Target, a DUF4168 domain-containing protein from Roseovarius (possibly a single domain of it): MPTRTIFKATTTAIALAFAAAPVTVVTTQTAAAQQDASYSTEELDIFTEALLQVADVRQRYSTLVQSAETEEQQAAIVEEANTEIMQVIEDTEGLTLDRYTEIAVAANNDQTLNQRIIKRVQAMNDQNQ

Starting design, a 63-residue minibinder: MSEEIQLRAILAQPAYAYMPDEEGRKLFMKLYKAENDDDEEALEEILDKIFGIMEKYLERRKQ

The two are predicted to dock like this:
């Protein structure tokens, strides 16, 4: 009786979501000449290192929010998470909260920049293998 | 969950600093829950709202 052995549910594949973007595209470098030209490789590396720390904090607090029993507990956990994350960003030399936000919005609106960031994340994760 | 949605959620985090009221807190609580539930449809809806807030903030600073 199989069961709910769906624990194969490892489909939660969660973690892997990062890798999807291969190919791509290549799009258009052309676009690059536009807004992306304001984001040097050095700045994007600094940004991506901060981004990975933010991701680690979010993962820890996401689990805590899941276990909270009341809305008031959830709110407190969210405030703690955000405080820690703002500290991570402010402690990153070469980056400020406003600059992080500018890059984040740009990446949300520019798939080429988005993919540059994803590739840097993947490269950093591969080094930690 | 797709990599793009996961990245967007991490990118959206600073918006909390721009909406420190109860509505912003509830929005982020919903974001974390949607992530834990792997509810990509909810995540996209919430993230669209959060990025809209960030864009409005950046637009005001350009004055």
């Amino acid at each position: 009786m199989p069961t709910r052995t769906i624990f194969k549910a490892t489909t939660t594949a969660i973690a892997l979501a990062f890798a999807a973007a291969p190919v791509t595209v290549v799009t258009t470098q052309t676009a690059a000449a536009q807004q992306d030209a304001s984001y040097s490789t050095e700045e994007l590396d600094i940004f991506t290192e901060a981004l990975l720390q933010v991701a680690d904090v979010r993962q820890r607090y996401s689990t805590l929010v899941q276990s909270a029993e009341t809305e008031e507990q959830q709110a407190a956990i969210v405030e703690e998470a955000n405080t820690e994350i703002m500290q991570v960003i402010e402690d990153t030399e070469g980056l400020t909260l406003d600059r992080y936000t500018e890059i984040a919005v740009a990446a949300n609106n520019d798939q080429t920049l988005n993919q540059r960031i994803i590739k840097r994340v993947q490269a950093m994760n591969d080094q930690n293998q | 969950m797709s990599e793009e949605i996961q990245l967007r959620a991490i990118l959206a985090q600073p918006a909390y600093a721009y909406m420190p009221d109860e509505e912003g807190r509830k929005l982020f609580m919903k974001l974390y829950k949607a992530e834990n539930d792997d509810d990509e449809e909810a995540l996209e809806e919430i993230l669209d709202k959060i990025f809209g807030i960030m864009e409005k903030y950046l637009e005001r600073r350009k004055q």

The site is a helical surface of the target. Binder helix 1 lies against a largely hydrophobic patch that includes Phe47, Leu51, Val54 and Tyr100. Helix 2 covers target residues from Arg58 to Glu79, and helix 3 follows the stretch from Asp98 to Asn109. All structures and binding effects here are model predictions, and experiments might show otherwise. Each trial substitutes binder residues in the template, the best design so far.

Adding Met54 to Glu and Leu58 to Phe in trial 1 should make binding weaker. On helix 3, Glu54 keeps methionine's contacts with target Thr101 and Val105, but brings a charge to that packing surface. Phe58 touches only target Thr101, whereas leucine also reached Glu102 and Val105. Either change could be responsible, and the template stays.

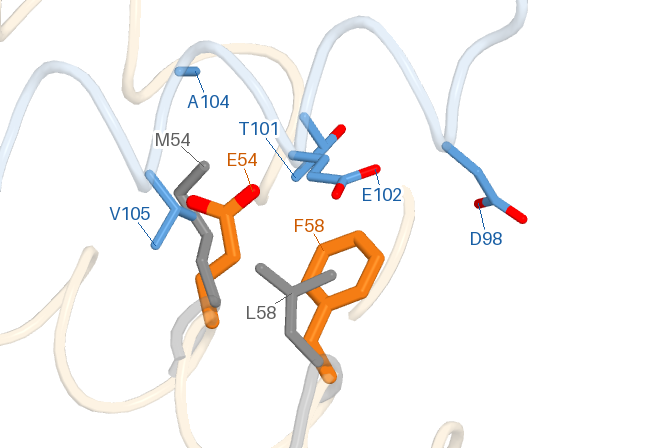
Met54 to Glu and Leu58 to Phe near Thr101, Glu102 and Val105, with old side chains gray, new ones orange and target residues blue. Each close-up shows one of several predicted models, with close polar atoms joined by dashes; the text counts only contacts that most of the models share.

In trial 2, the variant with Ile10 to Ala and Pro14 to Ser is predicted to recognize the target better. On helix 1, Ala10 keeps its packing on target Val54 and Ala55 and its backbone hydrogen bond to Tyr100, but leaves Leu51, which binder Leu11 now touches. Ser14 trades proline's contact with target Leu97 for a hydrogen bond to Thr101. Smaller side chains may let the helix seat more comfortably. Both substitutions enter the template.

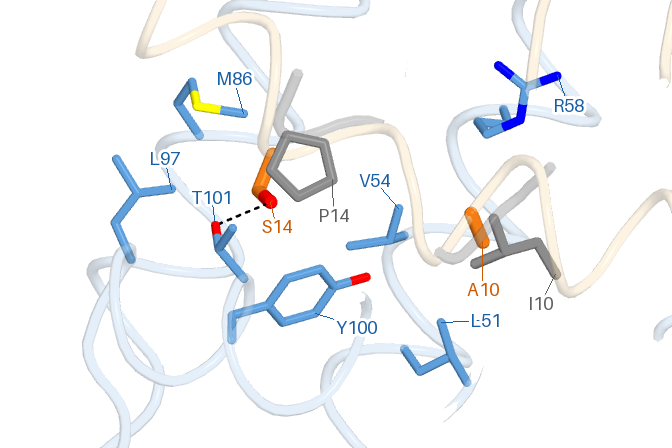
Ile10 to Ala and Pro14 to Ser near target Leu51, Val54, Tyr100 and Thr101.

For predicted binding, Arg8 to Thr with Gln13 to Tyr (trial 3) is very harmful. Both sit on helix 1. Thr8 loses arginine's hydrogen bond to target Asn108. Gln13 packs on target Val54 and Ile85 and hydrogen-bonds to Arg58 and Asn82; tyrosine keeps Arg58 and Ile85 but loses Val54 and Asn82. The ring may be too large for this space.

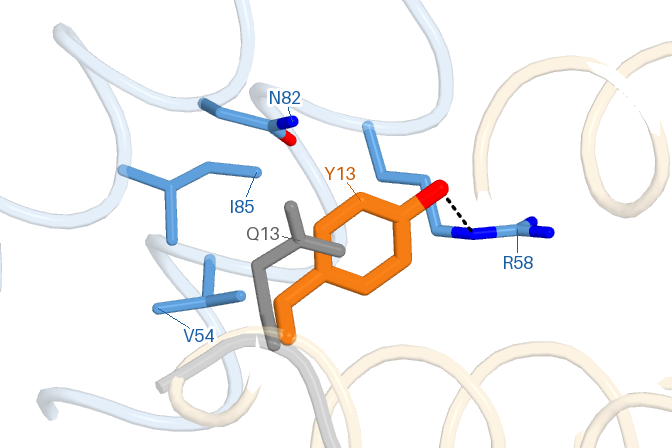
Gln13 to Tyr among target Val54, Arg58, Asn82 and Ile85.

As for trial 4, Ala10 to Pro with Gln13 to Leu, the binder is expected to bind worse. Leu13 packs on target Val54, Arg58 and Ile85, but its side chain cannot hydrogen-bond. Pro10 adds contact with target Leu51, though proline may strain the helix. Neither effect is isolated.

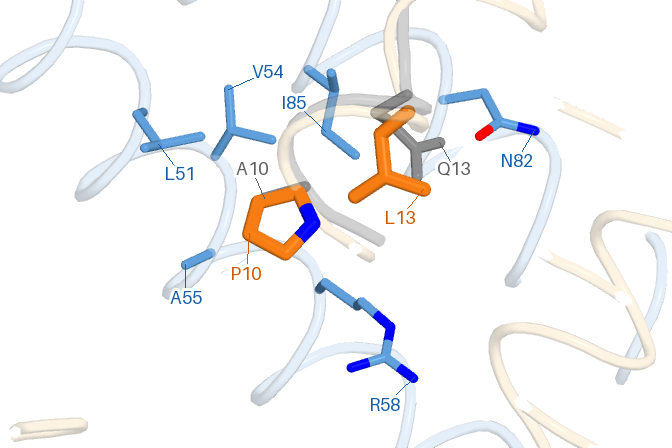
Ala10 to Pro and Gln13 to Leu near target Leu51, Val54, Arg58 and Asn82.

Trial 5 changes Arg8 to Leu and Arg61 to Asn, and the predicted hold on the target is neither tighter nor looser. Leu8 gives up the hydrogen bond to target Asn108, and Asn61, on helix 3, the salt bridge to Asp98. These links appear dispensable, which points to Tyr13 as the likelier problem in trial 3. The template is unchanged.

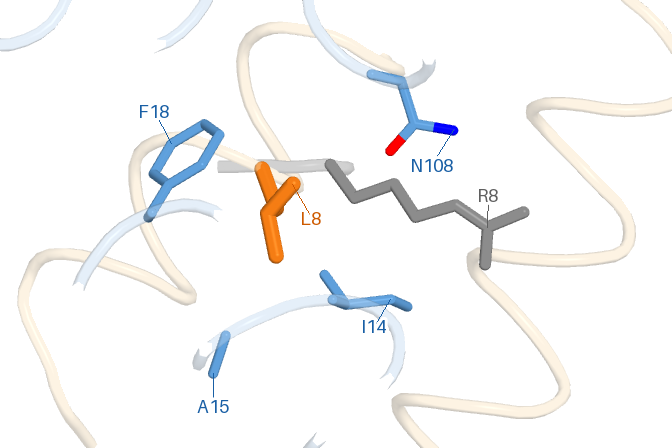
Arg8 to Leu near target Phe18 and Asn108.

Adding Leu7 to Glu and Gln13 to Phe in trial 6 should make binding much weaker. Leu7, on helix 1, packs on target Leu51 and Val121; glutamate, a poor match for such hydrophobic partners, touches Ile118 instead. Phe13 packs on target Val54, Arg58 and Ile85 without glutamine's hydrogen bonds.

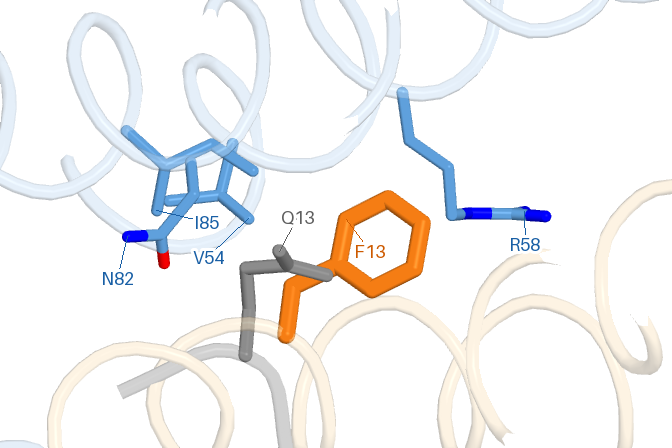
Gln13 to Phe among target Val54, Arg58, Asn82 and Ile85.

In trial 7, the variant with Gln6 to Tyr and Gln13 to Phe shows much poorer predicted recognition. Gln6 has no steady target contact, and tyrosine only grazes target Arg58. Phe13 packs on target Arg58, Ala81, Asn82 and Ile85, again without hydrogen bonds. An aromatic ring at position 13 is common to this large loss and those of trials 3 and 6, making it the probable cause.

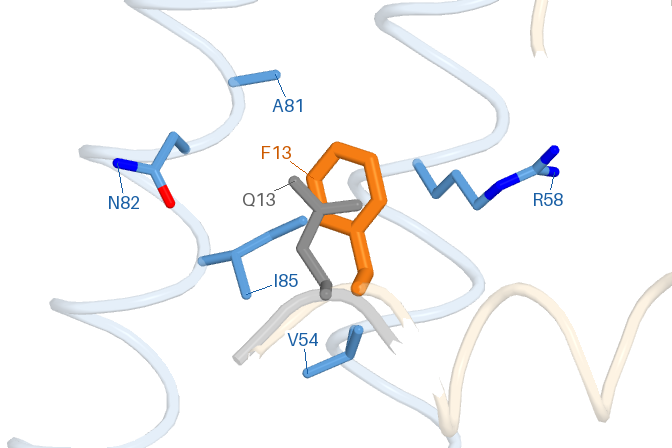
Gln13 to Phe beside target Arg58, Ala81, Asn82 and Ile85.

For predicted binding, Gln6 to Leu with Leu31 to Gln (trial 8) is inconsequential. Leu6 only brushes target Arg58, as does position 31 on helix 2, before and after. Both seem peripheral, and neither substitution is kept.

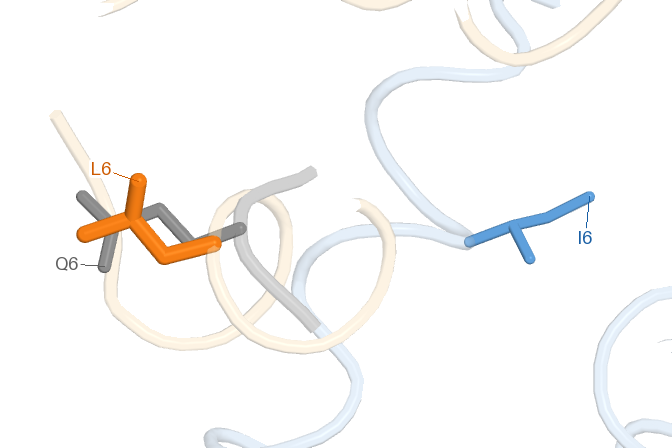
Gln6 to Leu with target Ile6.

As for trial 9, Gln13 to Ala with Phe28 to Asn, the binder is expected to bind about as well as before. Ala13 retains only the contact with target Ile85. On helix 2, where phenylalanine made little contact, Asn28 packs on target Val78 and hydrogen-bonds to Asn82. It may compensate for the lost glutamine, or position 13 may simply tolerate a small residue better than a bulky one. The template keeps Gln13 and Phe28.

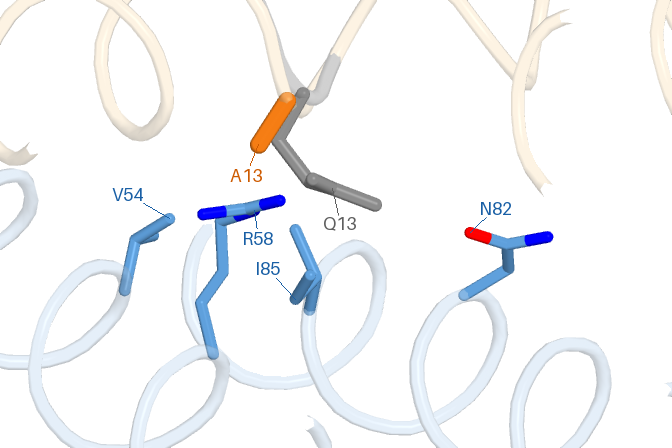
Gln13 to Ala among target Val54, Arg58, Asn82 and Ile85.

Trial 10 changes Gln13 to Leu and Tyr32 to Glu, and the predicted hold is looser. Tyr32, on helix 2, spreads across target Arg58, Ser62, Val65 and Val78, while glutamate reaches only Ser62. Leu13 again lacks glutamine's hydrogen bonds. The binder shifts position, and its Ala10 loses the backbone bond to target Tyr100. Losing the ring's broad packing plausibly contributes, though Leu13 also featured in an earlier setback.

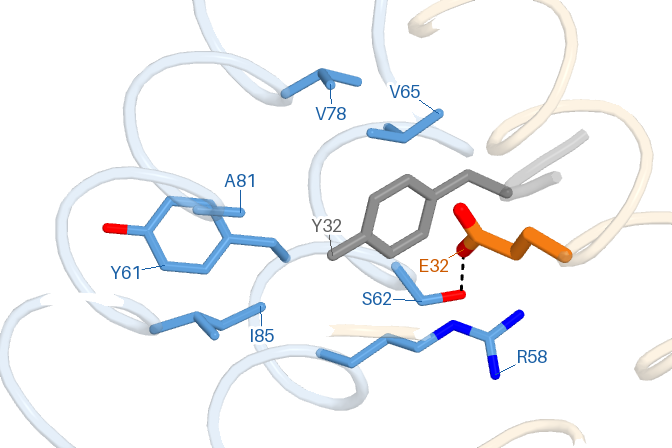
Tyr32 to Glu near target Arg58, Ser62, Val65 and Val78.

Adding Leu31 to Arg and Glu35 to Lys in trial 11 should make binding weaker. Glu35, on helix 2, forms a salt bridge with target Arg58; lysine lies on Ser62 and Gln66 instead. Arg31 puts a positive charge beside target Arg58, which also loses its hydrogen bond from binder Gln13. Replacing attraction with repulsion is the likely explanation.

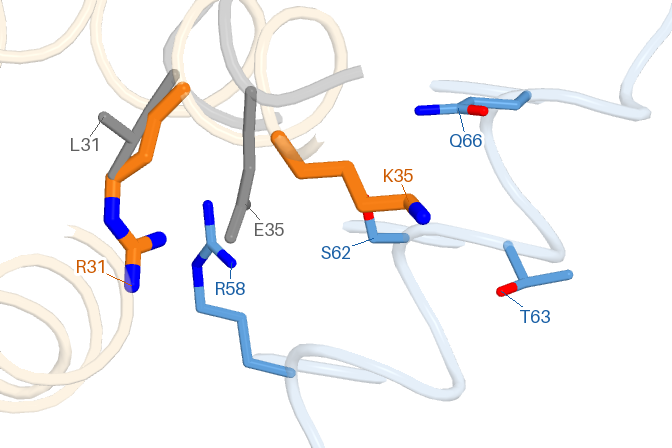
Leu31 to Arg and Glu35 to Lys near target Arg58, Ser62 and Gln66.

In trial 12, the variant with Tyr16 to Ile and Lys26 to Arg is predicted to recognize the target far better. On helix 1, Ile16 keeps tyrosine's contact with target Asn82 and adds Met86, a good partner for an aliphatic side chain. Position 26, on helix 2, has no steady target contact either way. Ile16 is thus the likelier contributor, although its modest extra packing does not fully explain so large a gain. Both join the template.

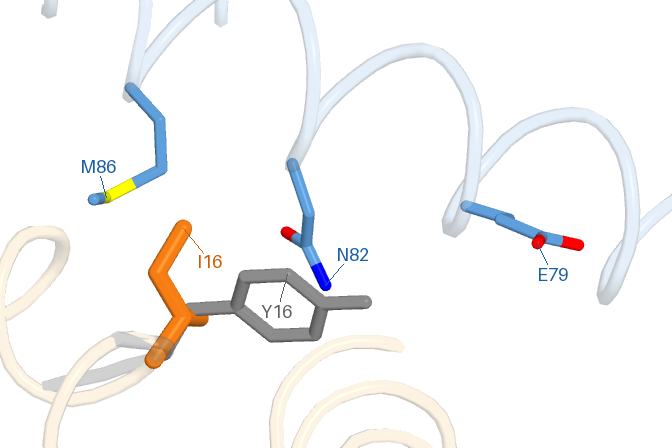
Tyr16 to Ile near target Glu79, Asn82 and Met86.

For predicted binding, Arg25 to Lys with Met29 to Phe (trial 13) is harmful. Both are on helix 2. Lys25 keeps the contact with target Glu79 and forms a salt bridge to it. Phe29 retains target Gln74 and Ala75 but exchanges Val78 for Glu71. Losing that hydrophobic partner may outweigh the new charge pair.

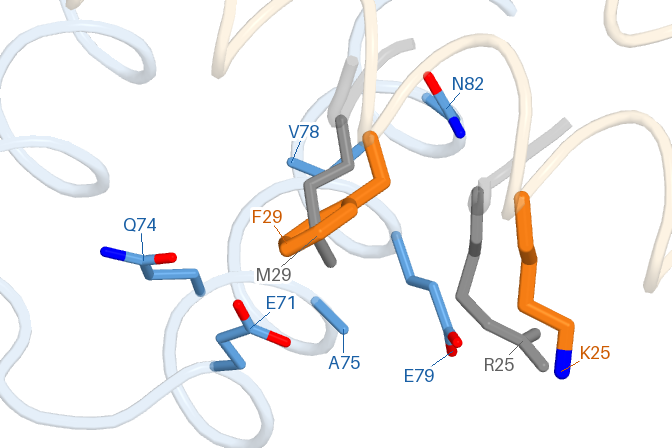
Arg25 to Lys and Met29 to Phe near target Glu71, Gln74, Val78 and Glu79.

As for trial 14, Asn36 to Gln with Phe51 to Leu, the binder is expected to bind much worse. Asn36, on helix 2, hydrogen-bonds to target Ser62 and packs on Gln66; the longer glutamine loses the bond and hardly meets Gln66. On helix 3, Leu51 keeps phenylalanine's contact with target Asn108 but loses Val105. The pose shifts and the backbone bond to target Tyr100 goes, suggesting that one or both original residues help position the binder.

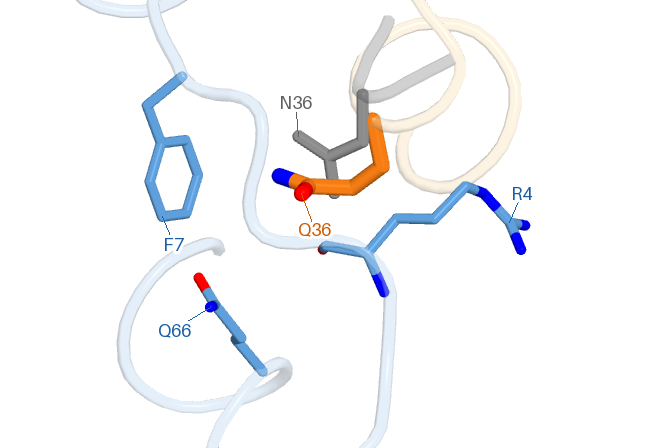
Asn36 to Gln near target Arg4, Phe7 and Gln66, with the old binder laid onto the new pose.

Trial 15 changes Tyr32 to Lys and Phe51 to Arg, and the predicted hold is much looser. Lys32 hydrogen-bonds to target Ser62 but abandons the rest of tyrosine's broad footprint. Arg51 leaves target Val105 and only skims Asn108 and Asn109. The binder again moves. Flexible, charged side chains seem to be poor replacements for these rings, though their separate costs are unknown.

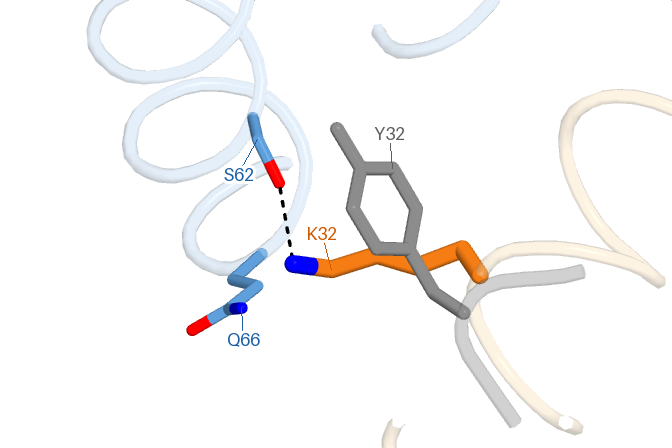
Tyr32 to Lys near target Ser62 and Gln66, with the old binder laid onto the new pose.

Adding Leu11 to Met and Met29 to Leu in trial 16 should make binding tighter. On helix 1, Met11 keeps leucine's contacts with target Phe47, Leu51 and Ala104 and extends to Ala107 and Ile117, probably filling this hydrophobic pocket more completely. Leu29 loses target Ala75 but holds Gln74 and, unlike Phe29, Val78. Binder Phe51 also gains contact with target Ala104. Both substitutions are kept.

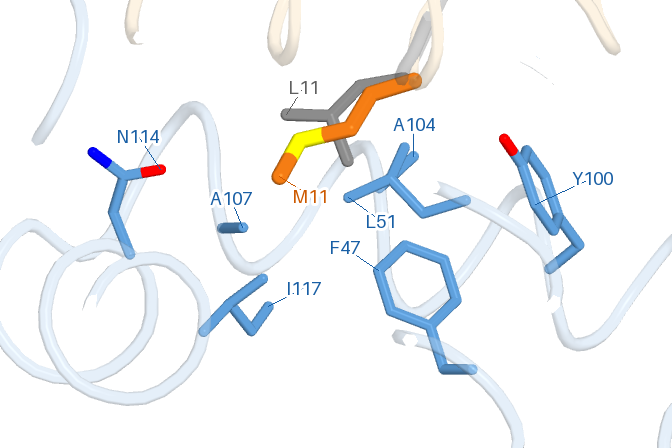
Leu11 to Met among target Phe47, Leu51, Ala104, Ala107 and Ile117.

The resulting template is the best design overall, with a confidently modelled interface and far better predicted binding than the start. It carries Ile10 to Ala, Leu11 to Met, Pro14 to Ser, Tyr16 to Ile, Lys26 to Arg and Met29 to Leu.

Final design: MSEEIQLRAAMAQSAIAYMPDEEGRRLFLKLYKAENDDDEEALEEILDKIFGIMEKYLERRKQ

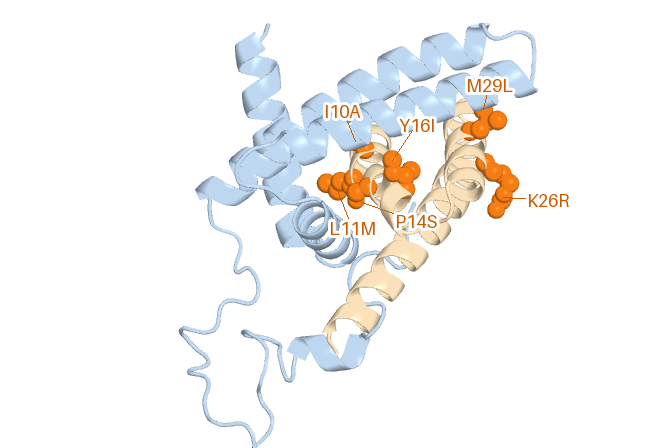
The final complex, with the target pale blue, the binder pale orange and side chains that differ from the start as orange spheres.

Because the substitutions came in pairs, the preference at any one position is an inference. On binder helix 1, the predictions favor aliphatic side chains against the target's hydrophobic patches: Leu7 on Leu51 and Val121, Met11 in the pocket by Phe47, and Ile16 on Met86. They also favor small residues at binder positions 10 and 14, with serine bonding to target Thr101, and glutamine at 13 to reach target Arg58 and Asn82.

On helices 2 and 3, they favor aromatic rings at binder positions 32 and 51, a leucine at 29 that reaches target Val78, a glutamate at 35 facing target Arg58, and the short Asn36 beside target Ser62. Binder Met54 and Leu58 are best retained over target Thr101 and Val105, while positions 6, 8 and 61 look more tolerant. The predictions argue against aromatics or leucine at binder position 13, positive charge beside target Arg58, and charged residues in place of the binder's hydrophobic packing.